User: The target is a cysteine methyltransferase, and the design is a 64-residue minibinder.

Target sequence: MDQLYFERSKRQLLRDALRPNEQRDLAFRRMILSIPSGKVSTYGAVAAAAGYPRYHRAVARLLRTDPADSLPWQRVLGAGGEIKLRGAAAKEQRARLKLEGVAFISGRVDMNQFEHILAPWQVYRTE

Starting binder: NPPPFSPEFREAYRDFAEAYRDYAGRYRRIRRQGGSPEEYENLEEDGDMLLFALEDLIEAAEAQ

In silico complex, binder last:
């Protein structure tokens, strides 16, 4: 792919990630609901496992706009176990994860111990 | 003249400005020095959170 085509495709992908998409959001919810208590995942891993690689922004938007406590939103973090929320929401995420037994090292979740590896879309295919 | 923004709005604006300044500093450092794939992903995630915060500020300003 030449560089100009890549830049045009990237801009389209970013715009698509901002638009509502009911089928995509259902796939994201399914992945997020599959994360067990005491485990975590990332925005990027949720998006990729749902079949929408590079749509991590749409995962973040979904979690921001979804009704409170409809999803285990506390279990979704930034890359490397970083809390991306700020202020009171960040404190709540940290507190909920600690109650689930998730440990933090230098302000990040210890992903070597606590990352849940999401199953790719293959789980939802019928053979 | 439009009414002054609330203390809550002014605090949110200040928090956004601090987060943006921190983001811009990290962005410039990574551009100059390079970064790991994780650092680039973290930067992209931080930019997304700033976009959401900016959308909130614009909505709040229009509602006042």
């Amino acid at each position: 792919m030449d560089q100009l085509y890549f830049e045009r495709s990237k801009r389209q992908l970013l715009r698509d990630a901002l638009r509502p998409n009911e089928q995509r959001d259902l796939a994201f919810r399914r992945m997020i609901l599959s994360i067990p208590s005491g485990k975590v995942s990332t925005y990027g891993a949720v998006a990729a496992a749902a079949g929408y690689p590079r749509y991590h922004r749409a995962v973040a938007r979904l979690l921001r706009t979804d009704p409170a406590d409809s999803l285990p939103w506390q279990r979704v973090l930034g890359a490397g176990g970083e809390i991306k929320l700020r202020g009171a929401a960040a404190k709540e995420q940290r507190a909920r994860l600690k109650l689930e037994g998730v440990a933090f090292i230098s302000g990040r979740v210890d992903m070597n111990q606590f990352e849940h590896i999401l199953a790719p879309w293959q789980v939802y295919r019928t053979e | 003249n439009p009414p002054p923004f609330s203390p809550e709005f002014r605090e949110a604006y200040r928090d956004f400005a601090e987060a943006y300044r921190d983001y811009a500093g990290r962005y410039r450092r990574i551009r100059r020095q390079g970064g790991s794939p994780e650092e680039y992903e973290n930067l992209e995630e931080d930019g997304d959170m700033l976009l959401f915060a900016l959308e909130d500020l614009i909505e709040a300003a229009e509602a006042q």

What is the site like?

Model: It is rich in positive charge. The target's helices supply Tyr43, His56, Arg57, Ala60, Arg61 and Arg64, while its loops supply Gly78 to Gly80, Glu82, Lys84 to Arg86, and Arg108. The binder meets them mainly with its second helix.

All structures and changes in binding here are predictions, not measurements. Each variant puts replacements into the reference, the best binder so far, and is compared with it.

User: Are p.Glu45His, p.Glu55Ala and p.Asp56Val a gain-of-affinity combination?

Model: No, predicted affinity falls sharply, and no reliable bound structure emerges. The original acids form salt bridges with the target's Lys84, Arg61 and Arg64, respectively. Removing that charge pairing probably hurts, though the individual costs can't be separated.

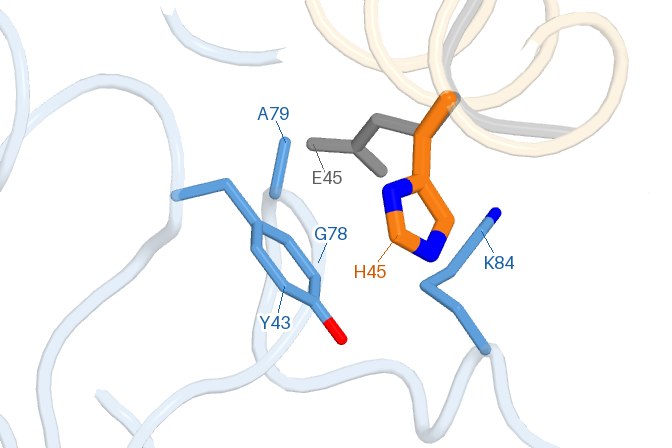
The p.Glu45His replacement overlaid on the reference pose near the target's Tyr43, Ala79 and Lys84, with old side chains gray, new ones orange and target residues blue. Here and below, any dashes link polar atoms that lie close in one sampled model; the text goes by what most predictions agree on, which may be fewer bonds.

User: What happens to binding if we go with p.Asn42Val?

Model: It is predicted to get much weaker, with no trustworthy pose. Asn42, in the second helix, makes a backbone hydrogen bond to the target's Lys84. A branched, nonpolar valine may fit poorly against this polar loop.

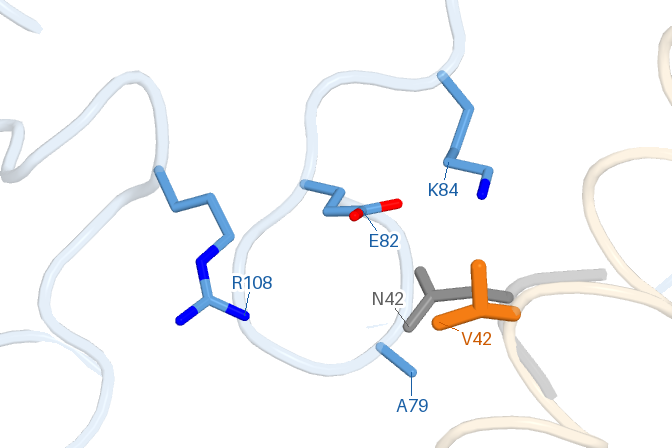
The p.Asn42Val replacement near the target's Ala79, Glu82 and Lys84.

User: Does the variant with p.Glu38Phe, p.Glu41Gln and p.Glu45Asp show enhanced affinity over the reference?

Model: No, modelled affinity is greatly diminished, and the binder's placement becomes uncertain. All three glutamates normally touch the target's Ala79, with Glu38 also pairing with its Arg108 and Glu45 with its Lys84. Two charges vanish and the third sits on a shorter arm, any of which could matter.

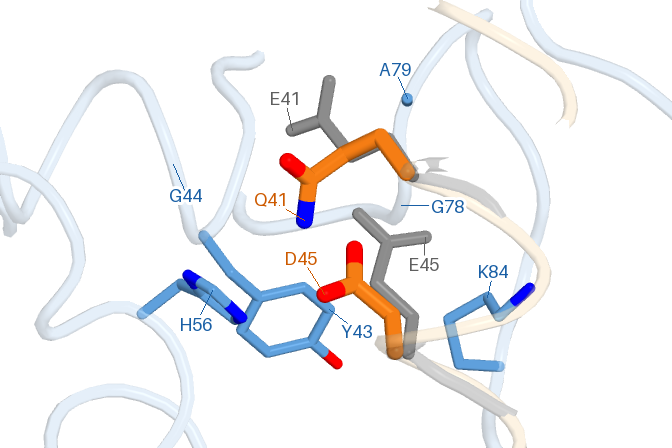
The p.Glu45Asp and p.Glu41Gln replacements overlaid on the reference pose near the target's Gly78, Ala79 and Lys84.

User: Is p.Met49Arg a gain-of-affinity replacement?

Model: No, it greatly reduces predicted affinity and leaves no dependable pose. Met49, midway along the second helix, rests against the target's Tyr43 and Lys84. Putting a charge into that nonpolar contact, especially beside a lysine, is probably costly.

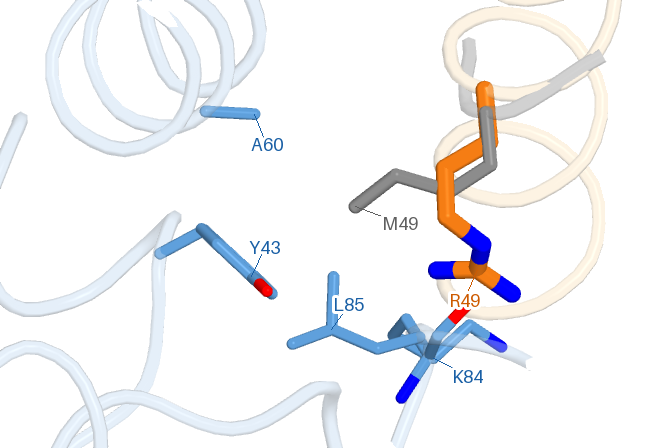
The p.Met49Arg replacement overlaid on the reference pose near the target's Tyr43, Lys84 and Leu85.

User: What happens with p.Asn42Lys?

Model: Computed binding gets much weaker, and the complex can't be modelled reliably. Lysine brings a long, positive side chain to where Asn42 meets the target's Lys84. Together with the valine result, this suggests a position choosy about both shape and chemistry.

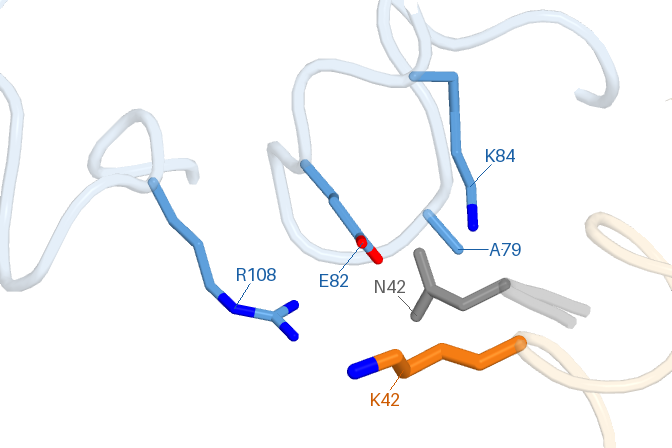
The p.Asn42Lys replacement near the target's Glu82, Lys84 and Arg108.

User: Does the p.Glu55Phe variant show enhanced affinity?

Model: No, predicted affinity is diminished. Late in the second helix, Glu55 forms a salt bridge with the target's Arg61. Phenylalanine gives that up and leans on the target's Leu18, a hydrophobic contact that apparently doesn't repay the loss.

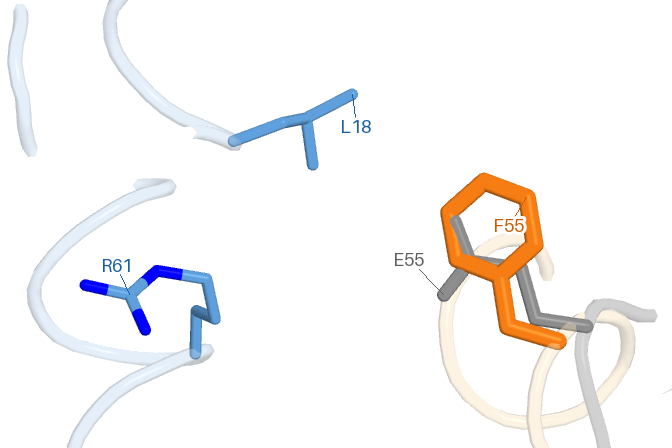
The p.Glu55Phe replacement near the target's Leu18 and Arg61.

User: Does p.Leu51Ala bring a gain in affinity?

Model: No, predicted affinity is essentially unchanged. Leu51 only grazes the target's Leu18 and Arg57, and alanine still brushes Arg57. This second-helix side chain seems to contribute little.

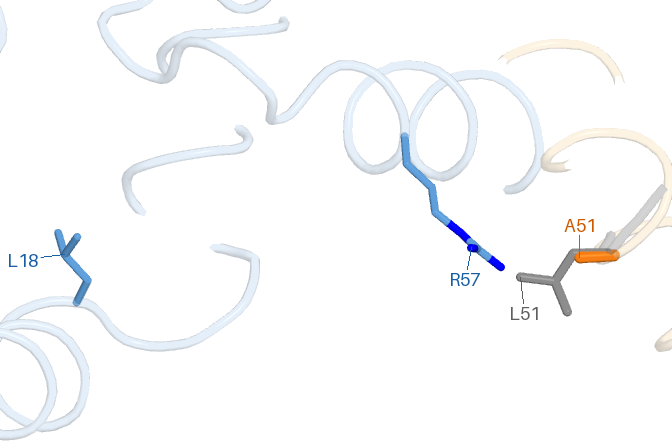
The p.Leu51Ala replacement near the target's Leu18 and Arg57.

User: What happens if we combine p.Met49Asp, p.Phe52Asp and p.Glu55Asp?

Model: Binding is expected to weaken greatly, and no convincing pose is found. Met49 normally covers the target's Tyr43, Phe52 lies against its Ala60, Arg61 and Arg64, and Glu55 pairs with its Arg61. Acids might seem ideal for a basic site, but short aspartates probably can't replace the packing of the two hydrophobic residues.

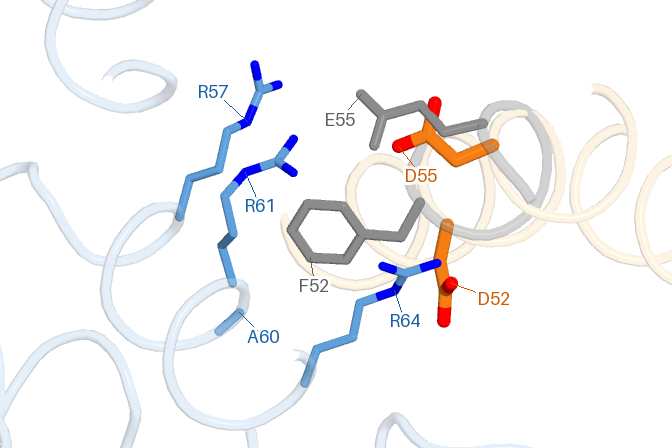
The p.Phe52Asp and p.Glu55Asp replacements overlaid on the reference pose near the target's Ala60, Arg61 and Arg64.

User: Do p.Asp15Glu, p.Glu45Gln and p.Phe52His together enhance affinity?

Model: No, computed affinity is greatly diminished, with no settled binding position. Asp15, in the first helix, hardly reaches the target's Arg86. The likelier causes are that Gln45 can't form a salt bridge with the target's Lys84, and that His52 offers its arginines a smaller, more polar ring.

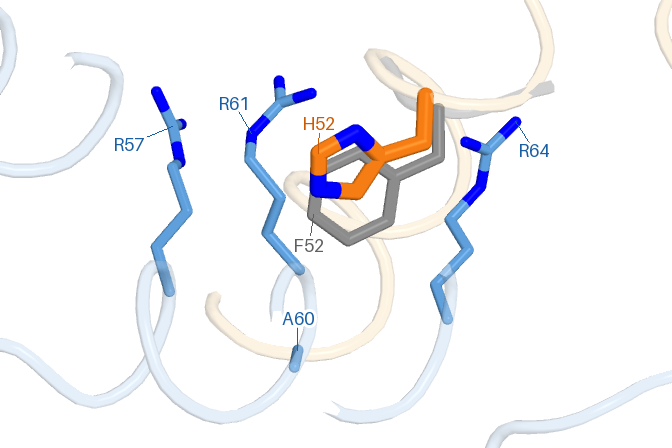
The p.Phe52His replacement overlaid on the reference pose near the target's Ala60, Arg61 and Arg64.

User: Are p.Tyr20His, p.Pro37Asp and p.Asn42Ser a gain-of-affinity combination?

Model: Yes, predicted affinity improves, and this variant becomes the reference. Ser42 keeps the backbone hydrogen bond to the target's Lys84 and adds hydrogen bonds to its Glu82 and Lys84, although the binder's Glu45 now sits near the like-charged Glu82.

Positions 20 and 37, in the first and second helices, make no lasting target contact before or after. A small, polar serine plausibly suits the loop, but the other replacements could help indirectly, so the credit stays with the group.

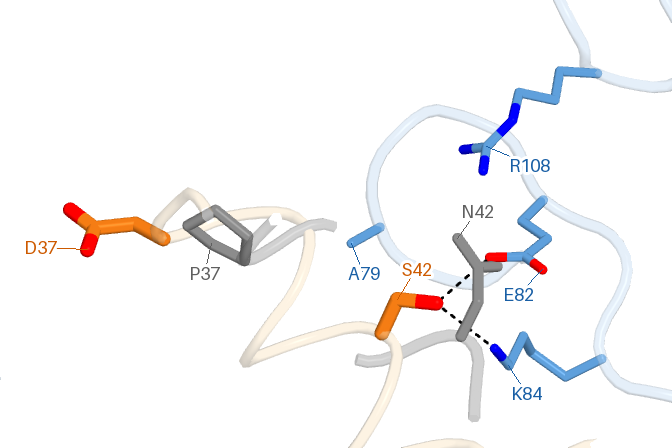
The p.Asn42Ser and p.Pro37Asp replacements, with the target's Glu82, Lys84 and Arg108.

User: What happens to binding with p.Ala24Arg, p.Glu41Tyr and p.Met49Glu?

Model: It is predicted to get far weaker, without a credible pose. Ala24, in the first helix, has no regular target contact, while Glu41 rests on the target's Ala79. Position 49 again receives a charge where methionine packed against the target's Tyr43, which may be the problem, though the tyrosine or arginine could also contribute.

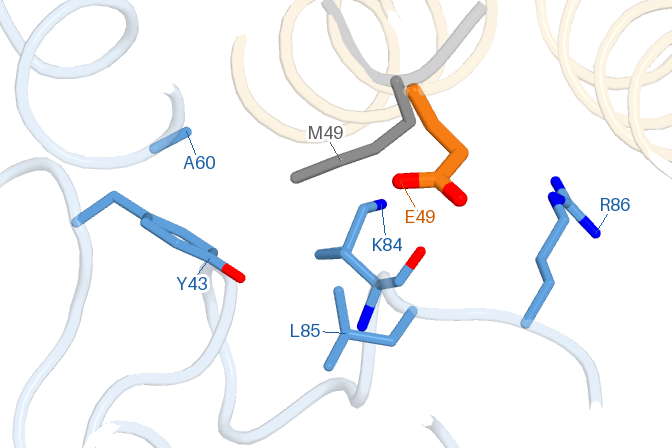
The p.Met49Glu replacement overlaid on the reference pose near the target's Tyr43, Lys84 and Leu85.

User: Does the p.Met49Phe variant show enhanced affinity over the reference?

Model: Yes, modelled affinity is enhanced, so this replacement joins the reference. Phenylalanine keeps methionine's contacts with the target's Tyr43 and Lys84 and also reaches its Ala60 and Leu85. The broad, uncharged ring seems to fill this hydrophobic patch better. The gain comes even though the binder's Ser42 loses its added hydrogen bond to Lys84, keeping the backbone one.

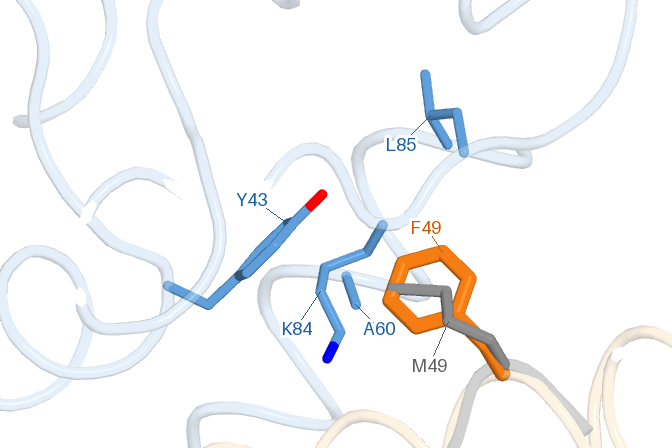
The p.Met49Phe replacement near the target's Tyr43, Ala60, Lys84 and Leu85.

User: Is there a gain in affinity from p.Asp22Arg, p.Ser42Leu and p.Phe49Asp?

Model: No, predicted affinity drops steeply, and the pose is unreliable. In the first helix, Asp22 pairs with the target's Arg86, which an arginine would tend to repel. Leucine adds nonpolar bulk at position 42, and aspartate removes the ring at 49. Each is a plausible cause.

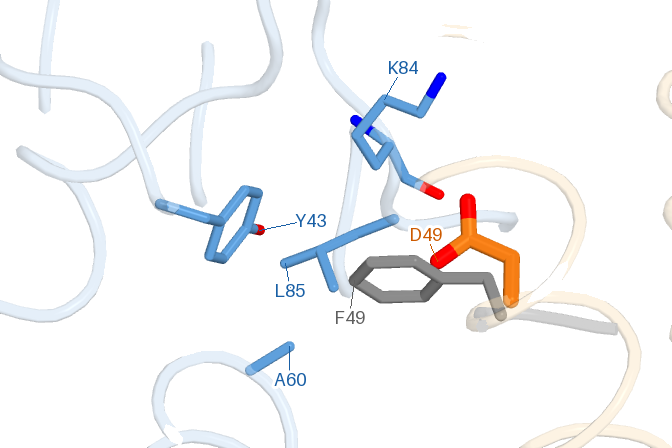
The p.Phe49Asp replacement overlaid on the reference pose near the target's Tyr43, Ala60 and Leu85.

User: What happens if we go with p.Leu51Gly?

Model: Very little; computed binding is roughly unchanged, and the reference keeps leucine. Leu51 now lies against the target's Arg57, and glycine loses that contact. As with alanine, the result suggests this side chain is dispensable.

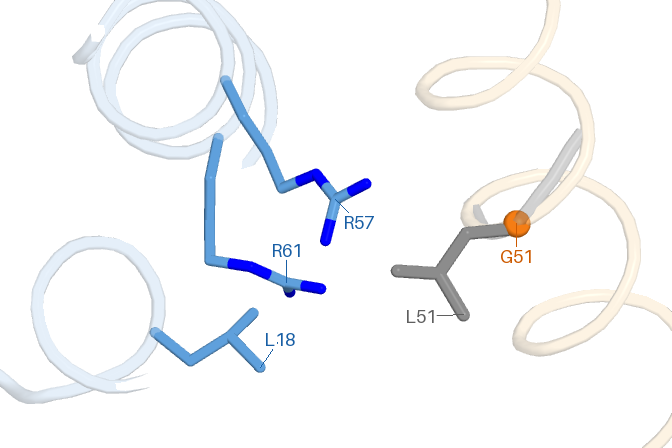
The p.Leu51Gly replacement near the target's Leu18, Arg57 and Arg61.

User: Does the p.Pro4Asn variant show enhanced affinity?

Model: No, predicted affinity is comparable, and proline stays. Position 4 is in a loop near the binder's N-terminus, where neither residue makes a consistent target contact.

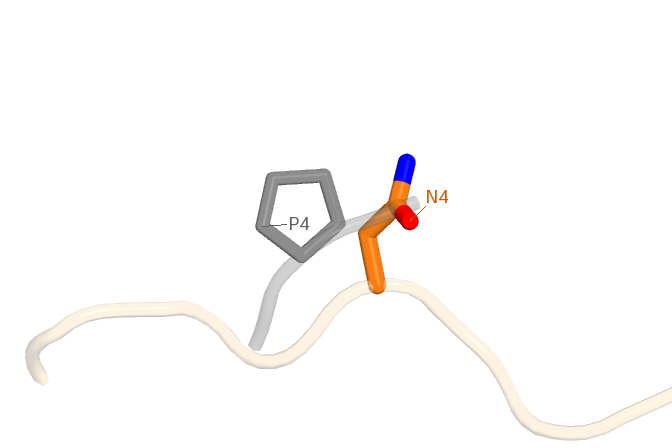
The p.Pro4Asn replacement, with no target residue near enough to draw.

User: Are p.Glu38Asp, p.Glu44Met and p.Glu45Asp a gain-of-affinity combination?

Model: No, they greatly reduce predicted affinity. Asp38 only skims the target's Ala79, where glutamate packed against Ala79 and Gly80. Met44 loses the hydrogen bond to the target's His56. Asp45 still hydrogen-bonds to the Ala79 backbone and touches Lys84, but no longer forms the salt bridge. Reach appears to matter as well as charge, although no replacement is isolated here.

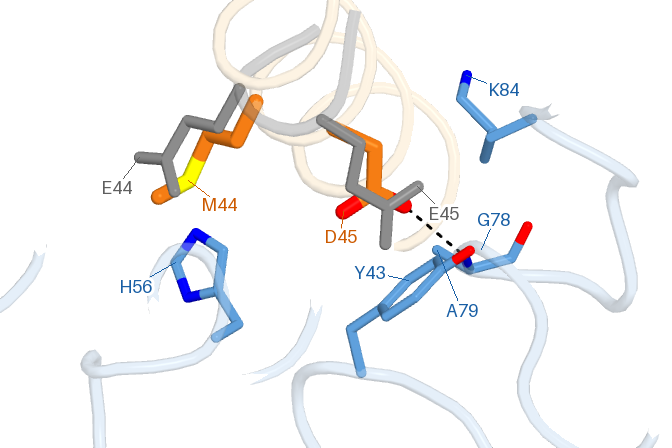
The p.Glu45Asp and p.Glu44Met replacements near the target's His56, Ala79 and Lys84.

User: What happens with p.Ala19Met, p.Arg26Thr and p.Phe52Gln?

Model: Modelled binding gets much weaker. In the first helix, Met19 packs more closely against the target's Arg86, but Thr26 gives up arginine's salt bridge to its Glu82. Gln52 retains the contact with the target's Arg64 while losing Ala60 and Arg61, and the binder's Glu44 loses its hydrogen bond to His56. These losses probably outweigh the new packing.

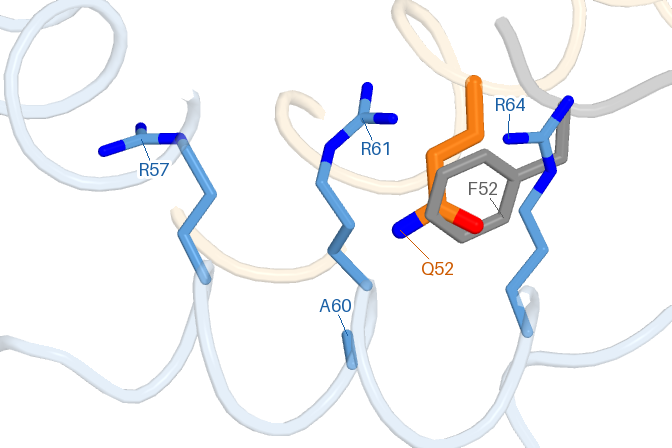
The p.Phe52Gln replacement near the target's Ala60, Arg61 and Arg64.

User: Does the variant with p.Glu18Gln, p.Arg26Met and p.Asp46Glu show enhanced affinity?

Model: No, predicted affinity is diminished. The binder's position 18 just brushes the target's Arg86 either way. Glu46 keeps aspartate's salt bridge to the target's Lys84 and adds one to Arg86, while Met26 loses the pairing with its Glu82. That loss may be responsible, but Arg26 also sits near the target's positive Lys84 and Arg108, so the contacts don't settle it.

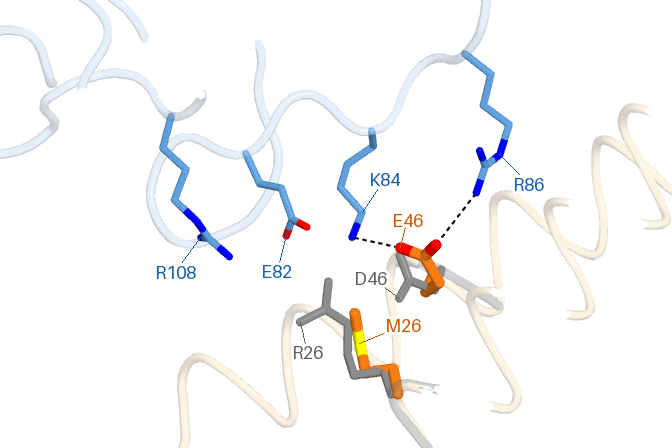
The p.Asp46Glu and p.Arg26Met replacements near the target's Glu82, Lys84 and Arg86.

User: Which design comes out best overall?

Model: The one carrying p.Tyr20His, p.Pro37Asp, p.Asn42Ser and p.Met49Phe. It is predicted to bind far better than the starting design, with a confidently modelled interface.

Final binder: NPPPFSPEFREAYRDFAEAHRDYAGRYRRIRRQGGSDEEYESLEEDGDFLLFALEDLIEAAEAQ

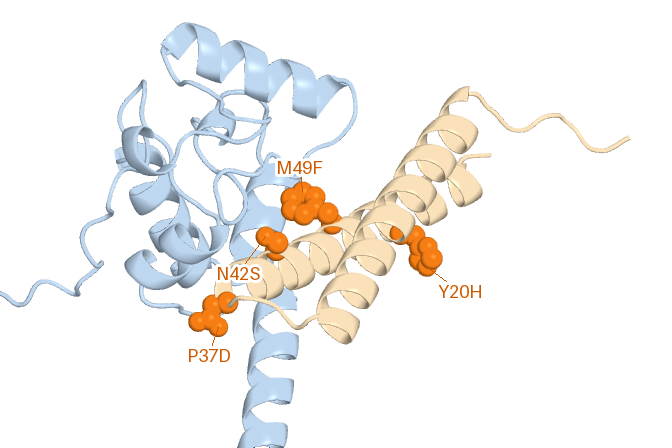
The final complex, with the target pale blue, the binder pale orange and side chains that differ from the start as orange spheres.

User: What does this target want from a binder?

Model: The predictions favor a helix with a hydrophobic center surrounded by acids. Phenylalanine at binder position 49 covers the target's Tyr43, Ala60, Lys84 and Leu85, and is the one replacement shown to help by itself. Phe52 covers the target's Ala60, Arg61 and Arg64. Every variant making it polar fares much worse, though always with other changes.

Around them, the binder's Glu45 and Asp46 pair with the target's Lys84, Asp48 with Arg57, Glu55 with Arg61, and Asp56 with Arg64. Its Glu38 and Glu41 rest on the target's Ala79, and Glu44 hydrogen-bonds to His56. From the first helix, Asp22 and Arg26 pair with the target's Arg86 and Glu82. Many of these contacts are never tested singly. Position 42 appears to need a small polar residue such as serine, while 4 and 51 seem tolerant.

The predictions argue against a charge at 49, a nonpolar or long side chain at 42, and trading the acid at 55 for a hydrophobic ring. Less directly, they also argue against shortening or neutralizing Glu45.